The target is an ArsR family transcriptional regulator from Pseudomonadota: MMDMLSEEAVRMKERVEEASAFLKSLANPDRLLVACALVDGERSVRELEDLLGIRQPGLSQQLGALREAGLVVARKAGKQVFYRLADPRVETFITTMHALFCAPQAGRGGDGDGH

The starting design is a 78-residue minibinder: MSKAERILRGLELAIEYAESDNPAKRAIAYGFLYGFLEALDNGEDMSQEELVKAMERLFRRFMRRVRAVEEEDDLFDD

Predicted starting complex, target first:
């Protein structure tokens, strides 16, 4: 009986640590922007530099952190390196945050002015 | 403060509270972080509107508990 409660507490703690690590990887402005840029599909390092204006070596550091956290993967295509989102929860997180920023401002169907 | 700024501040606070030496702050963060990850995992089964409302409820509950703990600390420190 006590073993089952202990197992539940351990699983809960593990889930919380997972959530914390996920948020720490994305609650950085530059890493969040990189993740946003990848929502629509993979991009090369050069495309990310051009789109985000993040200078090297800062962009490589952010991509490295995301890769180490398992949130992106890299593939080589000739002399270019492409990155894409690897964890589907990243896309869900990004789209949800974007909707939160704009919800419920679409109309007066609900209480959209935020009081 | 914009809604976006409040949300980002809330995420930063959740991370700080999860690492706090104060067990009450850790408990508050754990409740939020558990619910947050569960919502992300189950997001495919929810409409975008439902998911957004669930996240708003999580953030509001979290910030309410943060304010209660910090108000108690202020009174205690006085």
């Amino acid at each position: 009986m006590m073993d089952m409660l202990s197992e539940e507490a351990v699983r809960m703690k593990e889930r919380v640590e997972e959530a914390s690590a996920f948020l720490k990887s994305l609650a950085n402005p530059d890493r969040l922007l990189v993740a946003c840029a990848l929502v629509d599909g993979e991009r090369s390092v050069r495309e990310l530099e051009d789109l985000l204006g993040i200078r090297q070596p800062g962009l490589s550091q952010q991509l490295g952190a995301l890769r180490e956290a398992g949130l992106v993967v890299a593939r080589k295509a000739g002399k270019q390196v492409f990155y894409r989102l690897a964890d589907p929860r990243v896309e869900t997180f990004i789209t949800t945050m974007h909707a939160l920023f704009c919800a419920p401002q679409a109309g007066r169907g609900g209480d959209g002015d935020g009081h | 403060m914009s809604k976006a700024e409040r949300i980002l501040r809330g995420l930063e606070l959740a991370i700080e509270y999860a690492e706090s030496d104060n067990p009450a702050k850790r408990a508050i963060a754990y409740g939020f972080l558990y619910g947050f990850l569960e919502a992300l995992d189950n997001g495919e089964d929810m409409s975008q509107e439902e998911l957004v409302k669930a996240m708003e409820r999580l953030f509001r509950r979290f910030m309410r508990r943060v304010r209660a703990v910090e108000e108690e600390d202020d009174l205690f420190d006085d």

The site is helical and draws on two stretches of the target, Met12 to Ala27 and Pro88 to Phe101. It offers nonpolar side chains, including Phe22, Leu23, Phe93 and Leu100, alongside the charges of Arg15, Glu18, Lys24 and Arg89. The binder meets it with three helices. All structures and binding effects here are computed estimates, untested by experiment. Each step mutates the current lead, meaning the best design so far.

We begin on binder helix 2 with glutamate in place of Asp41, which forms salt bridges with target Arg15 and Arg89. Grafting this onto the starting design improves its predicted grip, and the variant becomes the current lead. Glu41 keeps both bridges and also rests against Arg89. The extra methylene probably gives a more comfortable reach, outweighing a close approach to the like charge of target Glu18.

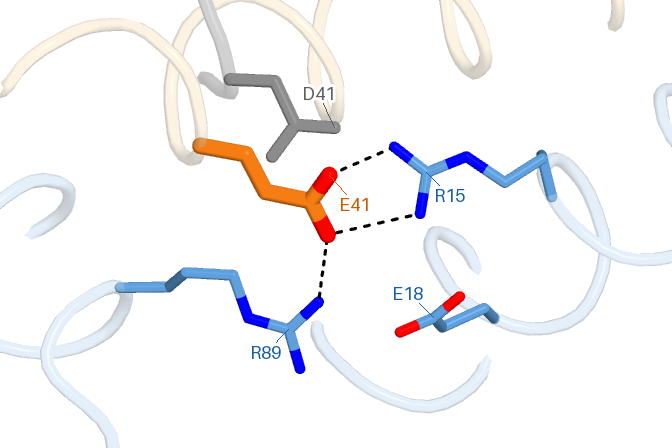
Glutamate (orange) in place of binder Asp41 (gray), with target Arg15, Glu18 and Arg89 in blue. These views use one predicted model apiece and draw its polar contacts as dashes; the text goes by what most predictions agree on, which may be fewer bonds.

Next comes alanine in place of Leu11, a helix 1 residue lying against target Leu23 and Phe93. This variant's modelled binding is weaker than that of the current lead, so it is set aside. Ala11 only grazes target Leu23 and Ala27, suggesting that in this setting nothing makes up for the lost nonpolar contact.

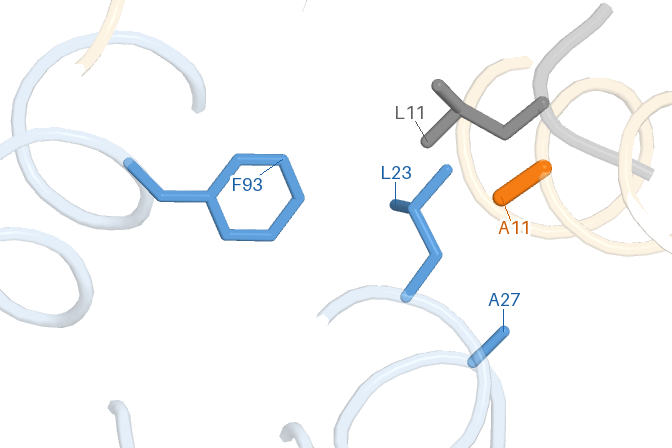
Alanine in place of binder Leu11, with target Leu23, Ala27 and Phe93.

Four mutations now arrive together: phenylalanine in place of Ile7, methionine in place of Glu12, leucine in place of Tyr34 and valine in place of Leu51. Ile7 touches target Leu100 and Phe101, and Tyr34 touches target Met12 and Arg15. Glu12 has no steady partner, while Leu51 brushes target Thr92 and Thr96. With these changes, the binder is predicted to hold more firmly, and all four carry forward.

Phe7 now meets target Met97 and Leu100, and Leu34 adds target Val16, while binder Met12 and Val51 make only glancing contact. Binder Leu8 gains target Leu32, but binder Leu33 loses target Val16 and binder Glu38 loses its bridge to target Arg15. Better nonpolar fit is a plausible cause, though no single mutation can take the credit.

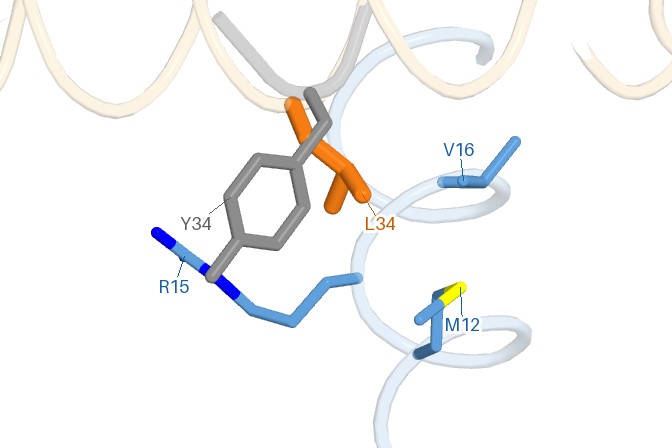
Leucine in place of binder Tyr34, with target Met12, Arg15 and Val16.

The following step again puts alanine in place of Leu11, which still touches target Leu23 and Phe93. It would seem that the mutation now leaves predicted affinity higher, and it is kept. Ala11 sits against target Leu23. Binder Ile15 gains target Ser20 and binder Leu33 regains target Val16, although the bridge from binder Glu19 to target Lys24 is lost. Perhaps the preceding mutations let the helices settle differently around a small residue. The same mutation can have opposite effects in different backgrounds.

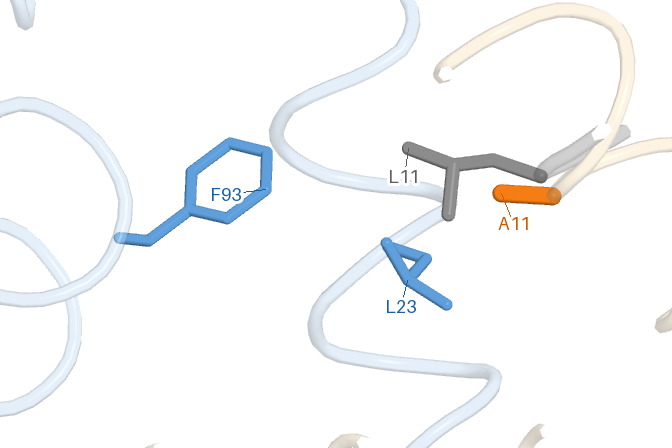
Alanine in place of binder Leu11, with target Leu23 and Phe93.

Now consider alanine in place of Lys3, valine in place of Ile15, glycine in place of Ala29 and leucine in place of Glu56. Lys3 skims target Leu100, and Glu56, on helix 3, lies against it. Ile15 touches target Ser20 and Lys24, and Ala29 has no lasting contact. Adding the set improves the modelled grip, making this the current lead.

Ala3 and Leu56 both contact target Leu100, and Val15 meets target Ser20 and Leu23. Binder Met12 settles onto target Leu23 and Lys24, and binder Glu19 recovers its bridge. Surrounding a target leucine with nonpolar rather than charged neighbours may help, but the individual effects cannot be separated.

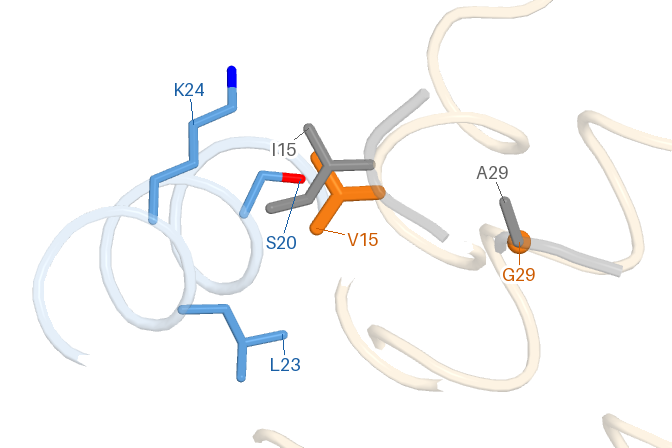
Valine in place of binder Ile15 and glycine in place of binder Ala29, with target Ser20, Leu23 and Lys24.

On helix 1, phenylalanine goes in place of Leu8, which by now contacts target Phe93 and Met97. Computed binding is weaker than that of the current lead, so leucine stays. The ring keeps target Phe93 and reaches Leu23, Leu26 and Ala27, but gives up Met97. It may suit the space less well, since touching more residues need not mean fitting better.

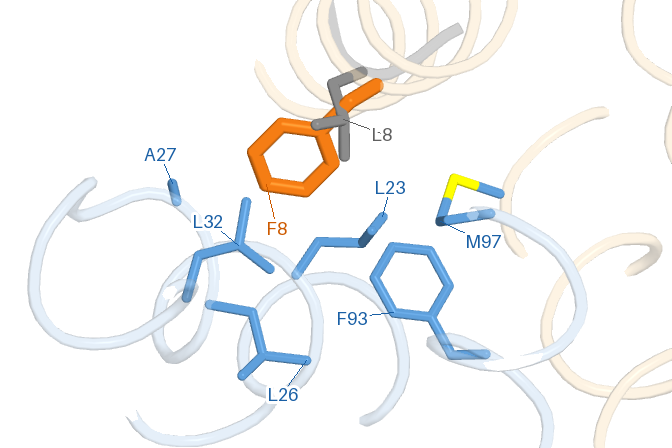
Phenylalanine in place of binder Leu8, with target Leu23, Leu26, Ala27, Leu32, Phe93 and Met97.

On helix 2, serine goes in place of Tyr30, which leans on target Met12 and Val16. With serine, the binder is expected to hold about as firmly, and the current lead stands. Ser30 keeps target Val16, while both it and binder Leu34 lose target Met12. Those contacts apparently contribute little.

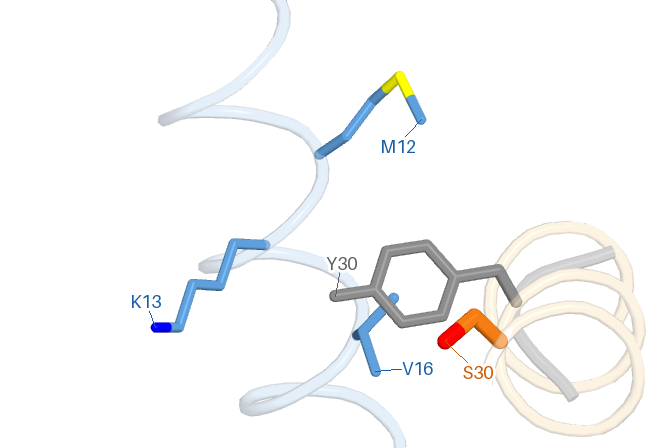
Serine in place of binder Tyr30, with target Met12, Lys13 and Val16.

Further along that helix, tyrosine goes in place of Phe36, which nestles among target Phe22, Leu23 and Phe93. This appears to leave predicted affinity far lower, and the mutation is dropped. Tyr36 has the same neighbours, so the contacts alone do not explain the fall. A likely cause is the hydroxyl, which would have to shed water in a nonpolar pocket without gaining a hydrogen bond.

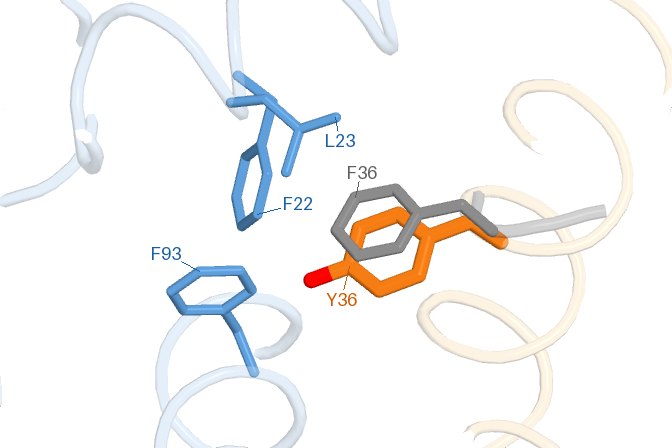
Tyrosine in place of binder Phe36, with target Phe22, Leu23 and Phe93.

The next step combines serine in place of Ala4, arginine in place of Leu33, lysine in place of Leu40 and valine in place of Met55. Ala4 lightly brushes target Met97, Leu100 and Phe101. Leu33 touches target Ala19, Met55 touches target Thr96, and Leu40 sits among target Phe22, Arg89, Thr92 and Phe93.

Grafting these onto the current lead greatly loosens its predicted grip, and none is kept. The variant cannot be placed reliably on the target, so its contacts are unknown. Two positive charges at formerly nonpolar contacts, one beside target Arg89, are reasonable suspects, though neither is tested alone.

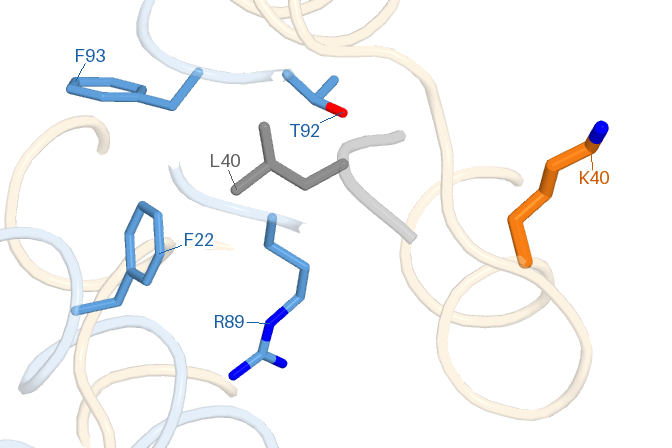
Lysine in place of binder Leu40, with the variant laid onto the earlier design's pose beside target Phe22, Arg89, Thr92 and Phe93.

Back on helix 1, methionine goes in place of Glu19, the salt-bridge partner of target Lys24. The variant's modelled binding is on par with that of the current lead, which is retained. Met19 finds no steady contact. The bridge is probably worth little, as is common when water competes for both charges.

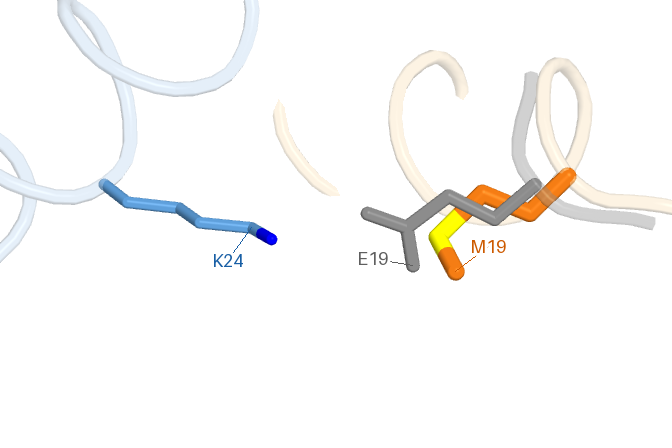
Methionine in place of binder Glu19, with target Lys24.

On helix 3, methionine goes in place of Leu56, which touches target Leu100. With this mutation, the binder is predicted to hold about as firmly, and leucine remains. Met56 makes the same contact, so either nonpolar side chain seems to serve.

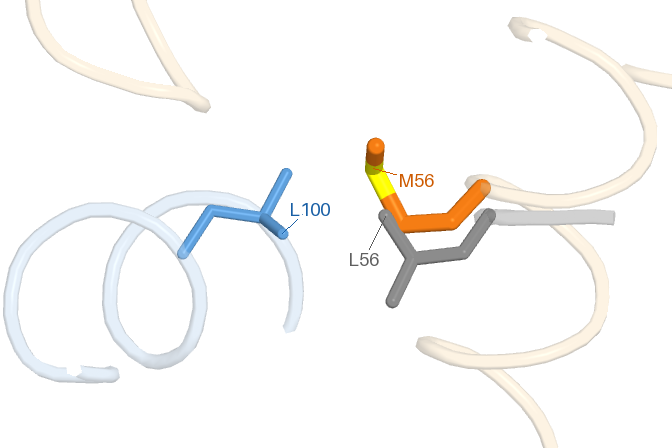
Methionine in place of binder Leu56, with target Leu100.

At the binder's N terminus, alanine goes in place of Met1, a loop residue resting on target Phe101. This seems to leave computed affinity about where it was, and the current lead is unchanged. Ala1 merely grazes target Gln105. A chain end is often mobile, which may be why the lost contact matters little.

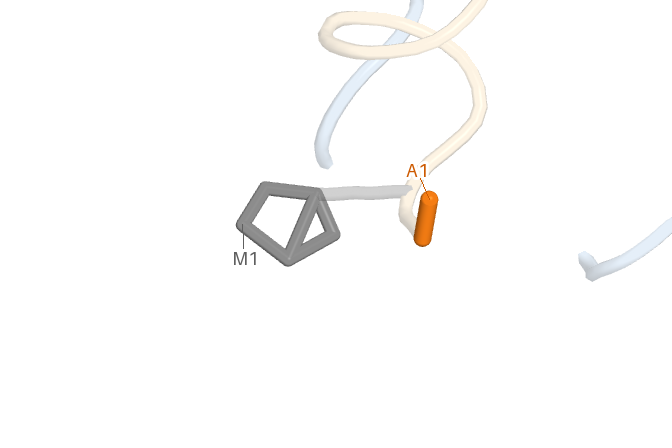
Alanine in place of binder Met1, with the old binder laid onto the new pose and no target residue near enough to draw.

Next is arginine in place of Ala11, whose methyl group meets target Leu23. Introducing it greatly loosens the predicted grip, so alanine stays. No dependable bound arrangement emerges. A long, charged side chain probably finds neither room nor a partner against this nonpolar surface.

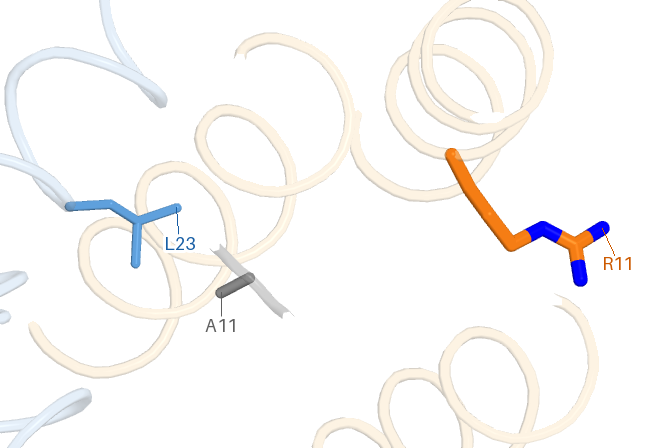
Arginine in place of binder Ala11, with the variant laid onto the earlier design's pose beside target Leu23.

Another group brings serine in place of Val15, methionine in place of Phe36, isoleucine in place of Glu41 and aspartate in place of Glu44. Val15 touches target Ser20 and Leu23, and Phe36 touches target Phe22, Leu23 and Phe93. Glu41 bridges the two target arginines, while Glu44 skims target Pro88.

Predicted binding is far weaker than that of the current lead, and the group is discarded. The modelled placement is too uncertain to read contacts from. Removing an aromatic ring, a nonpolar contact and a bridging charge at once could account for the loss, in unknown shares.

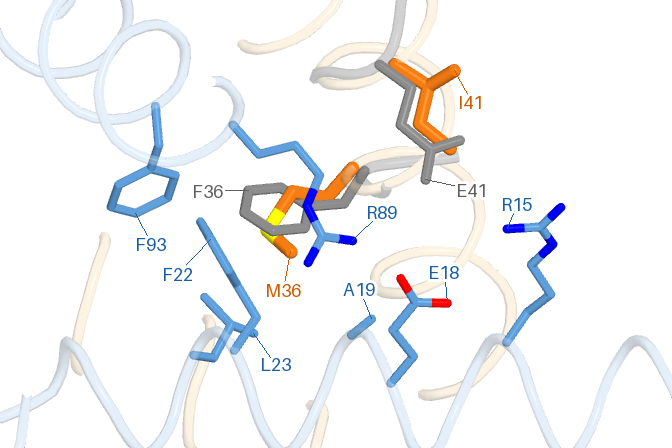
Methionine in place of binder Phe36 and isoleucine in place of binder Glu41, with target residues including Arg15, Phe22, Leu23, Arg89 and Phe93.

Now take phenylalanine in place of both Tyr30 and Leu33, tyrosine in place of Leu37 and lysine in place of Glu44, all on helix 2. Tyr30 touches target Met12 and Val16, Leu33 touches target Ala19, and Glu44 just reaches target Pro88. Leu37 lies among target Arg15, Glu18, Ala19 and Arg89. With these mutations, the binder is expected to hold far less firmly, and none carries forward.

Phe33 spreads over more of the target, but Tyr37 loses target Glu18 and Arg89, and binder Glu41 loses its bridge to target Arg15. Contacts shift on the binder's other helices too. The added bulk may disturb the fit around the arginines, although the cause is not isolated.

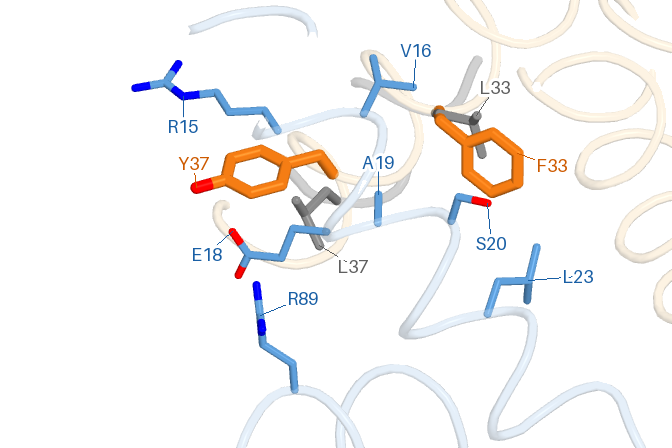
Tyrosine in place of binder Leu37 and phenylalanine in place of binder Leu33, with target Arg15, Val16, Glu18, Ala19, Ser20, Leu23 and Arg89.

A further step puts phenylalanine in place of Ala4, isoleucine in place of Leu8, asparagine in place of Val15 and methionine in place of Tyr30. Ala4 brushes target Met97, Leu100 and Phe101, and Leu8 contacts target Phe93 and Met97. Val15 meets target Ser20 and Leu23, and Tyr30 meets target Met12 and Val16. Together they appear to leave modelled affinity far lower, and the current lead stands.

Phe4 reaches target Leu32, Met97 and Phe101, and Met30 keeps the tyrosine's partners. Ile8, however, trades both former contacts for target Ala27. Asn15 hydrogen-bonds to target Ser20 but leaves Leu23, and binder Glu19 loses its bridge. The new contacts may fail to repay the reduced cover on target Leu23 and Phe93.

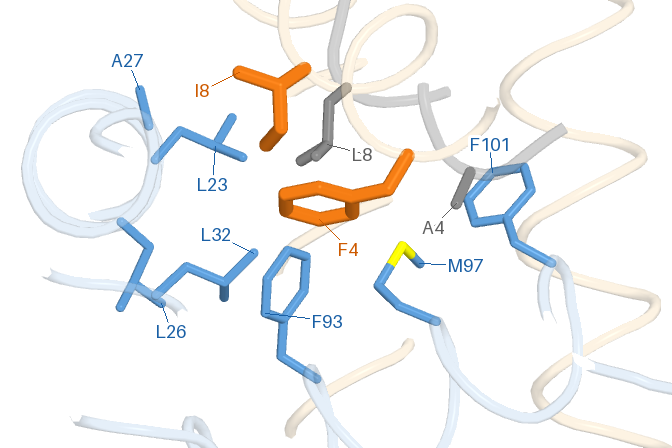
Phenylalanine in place of binder Ala4 and isoleucine in place of binder Leu8, with target residues including Ala27, Leu32, Phe93, Met97 and Phe101.

Then methionine goes in place of Glu41, which pairs with target Arg15 and Arg89. Grafting it onto the current lead loosens the predicted grip, so glutamate is kept. Met41 forms neither bridge and scarcely reaches Arg89, while binder Leu37 loses target Ala19. Taken with the aspartate comparison, this suggests that the position benefits from both negative charge and reach.

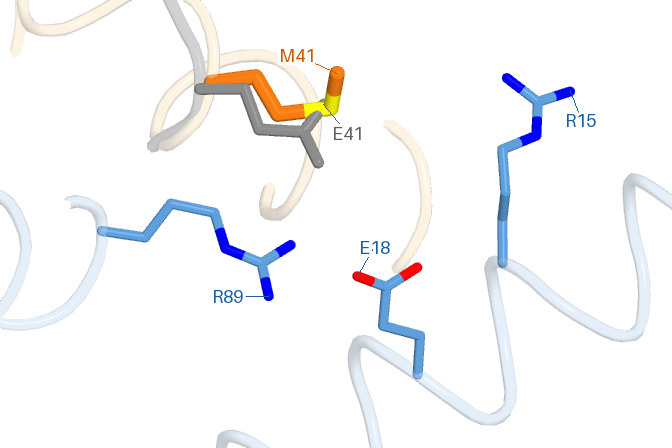
Methionine in place of binder Glu41, with target Arg15, Glu18 and Arg89.

The best design overall carries Ala3, Phe7, Ala11, Met12, Val15, Gly29, Leu34, Glu41, Val51 and Leu56. It is predicted to bind far better than the starting design, with a confidently modelled interface. Its sequence is: MSAAERFLRGAMLAVEYAESDNPAKRAIGYGFLLGFLEALENGEDMSQEEVVKAMLRLFRRFMRRVRAVEEEDDLFDD

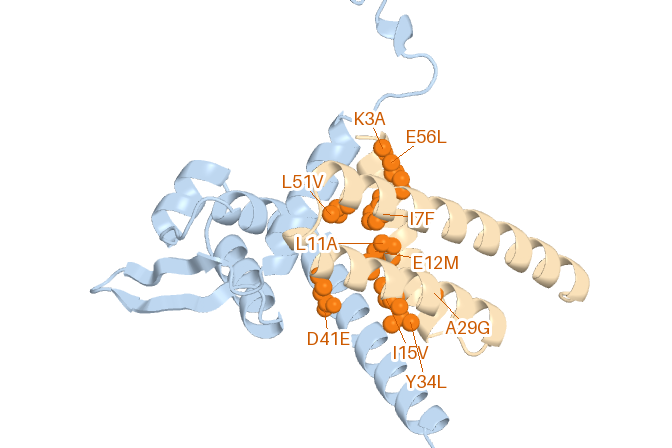
The whole final complex, with the target in pale blue, the binder in pale orange and the side chains that differ from the start as orange spheres.

For this target, the predictions favor closely fitted nonpolar cover over its Phe22, Leu23 and Phe93. On the binder, single mutations support phenylalanine over tyrosine at position 36, leucine over phenylalanine at 8, and alanine at 11, though alanine helps only after other changes. They also favor glutamate at 41 to bridge target Arg15 and Arg89. Grouped mutations give less direct support for binder Phe7, Val15 and leucines at 33, 34, 37 and 40, and for nonpolar neighbours around target Leu100.

Binder positions 1, 19, 30 and 56 tolerate the single replacements tried. The predictions argue against putting charged or polar groups into the nonpolar centre, crowding it with extra rings, or removing the acid that pairs with the target's two arginines.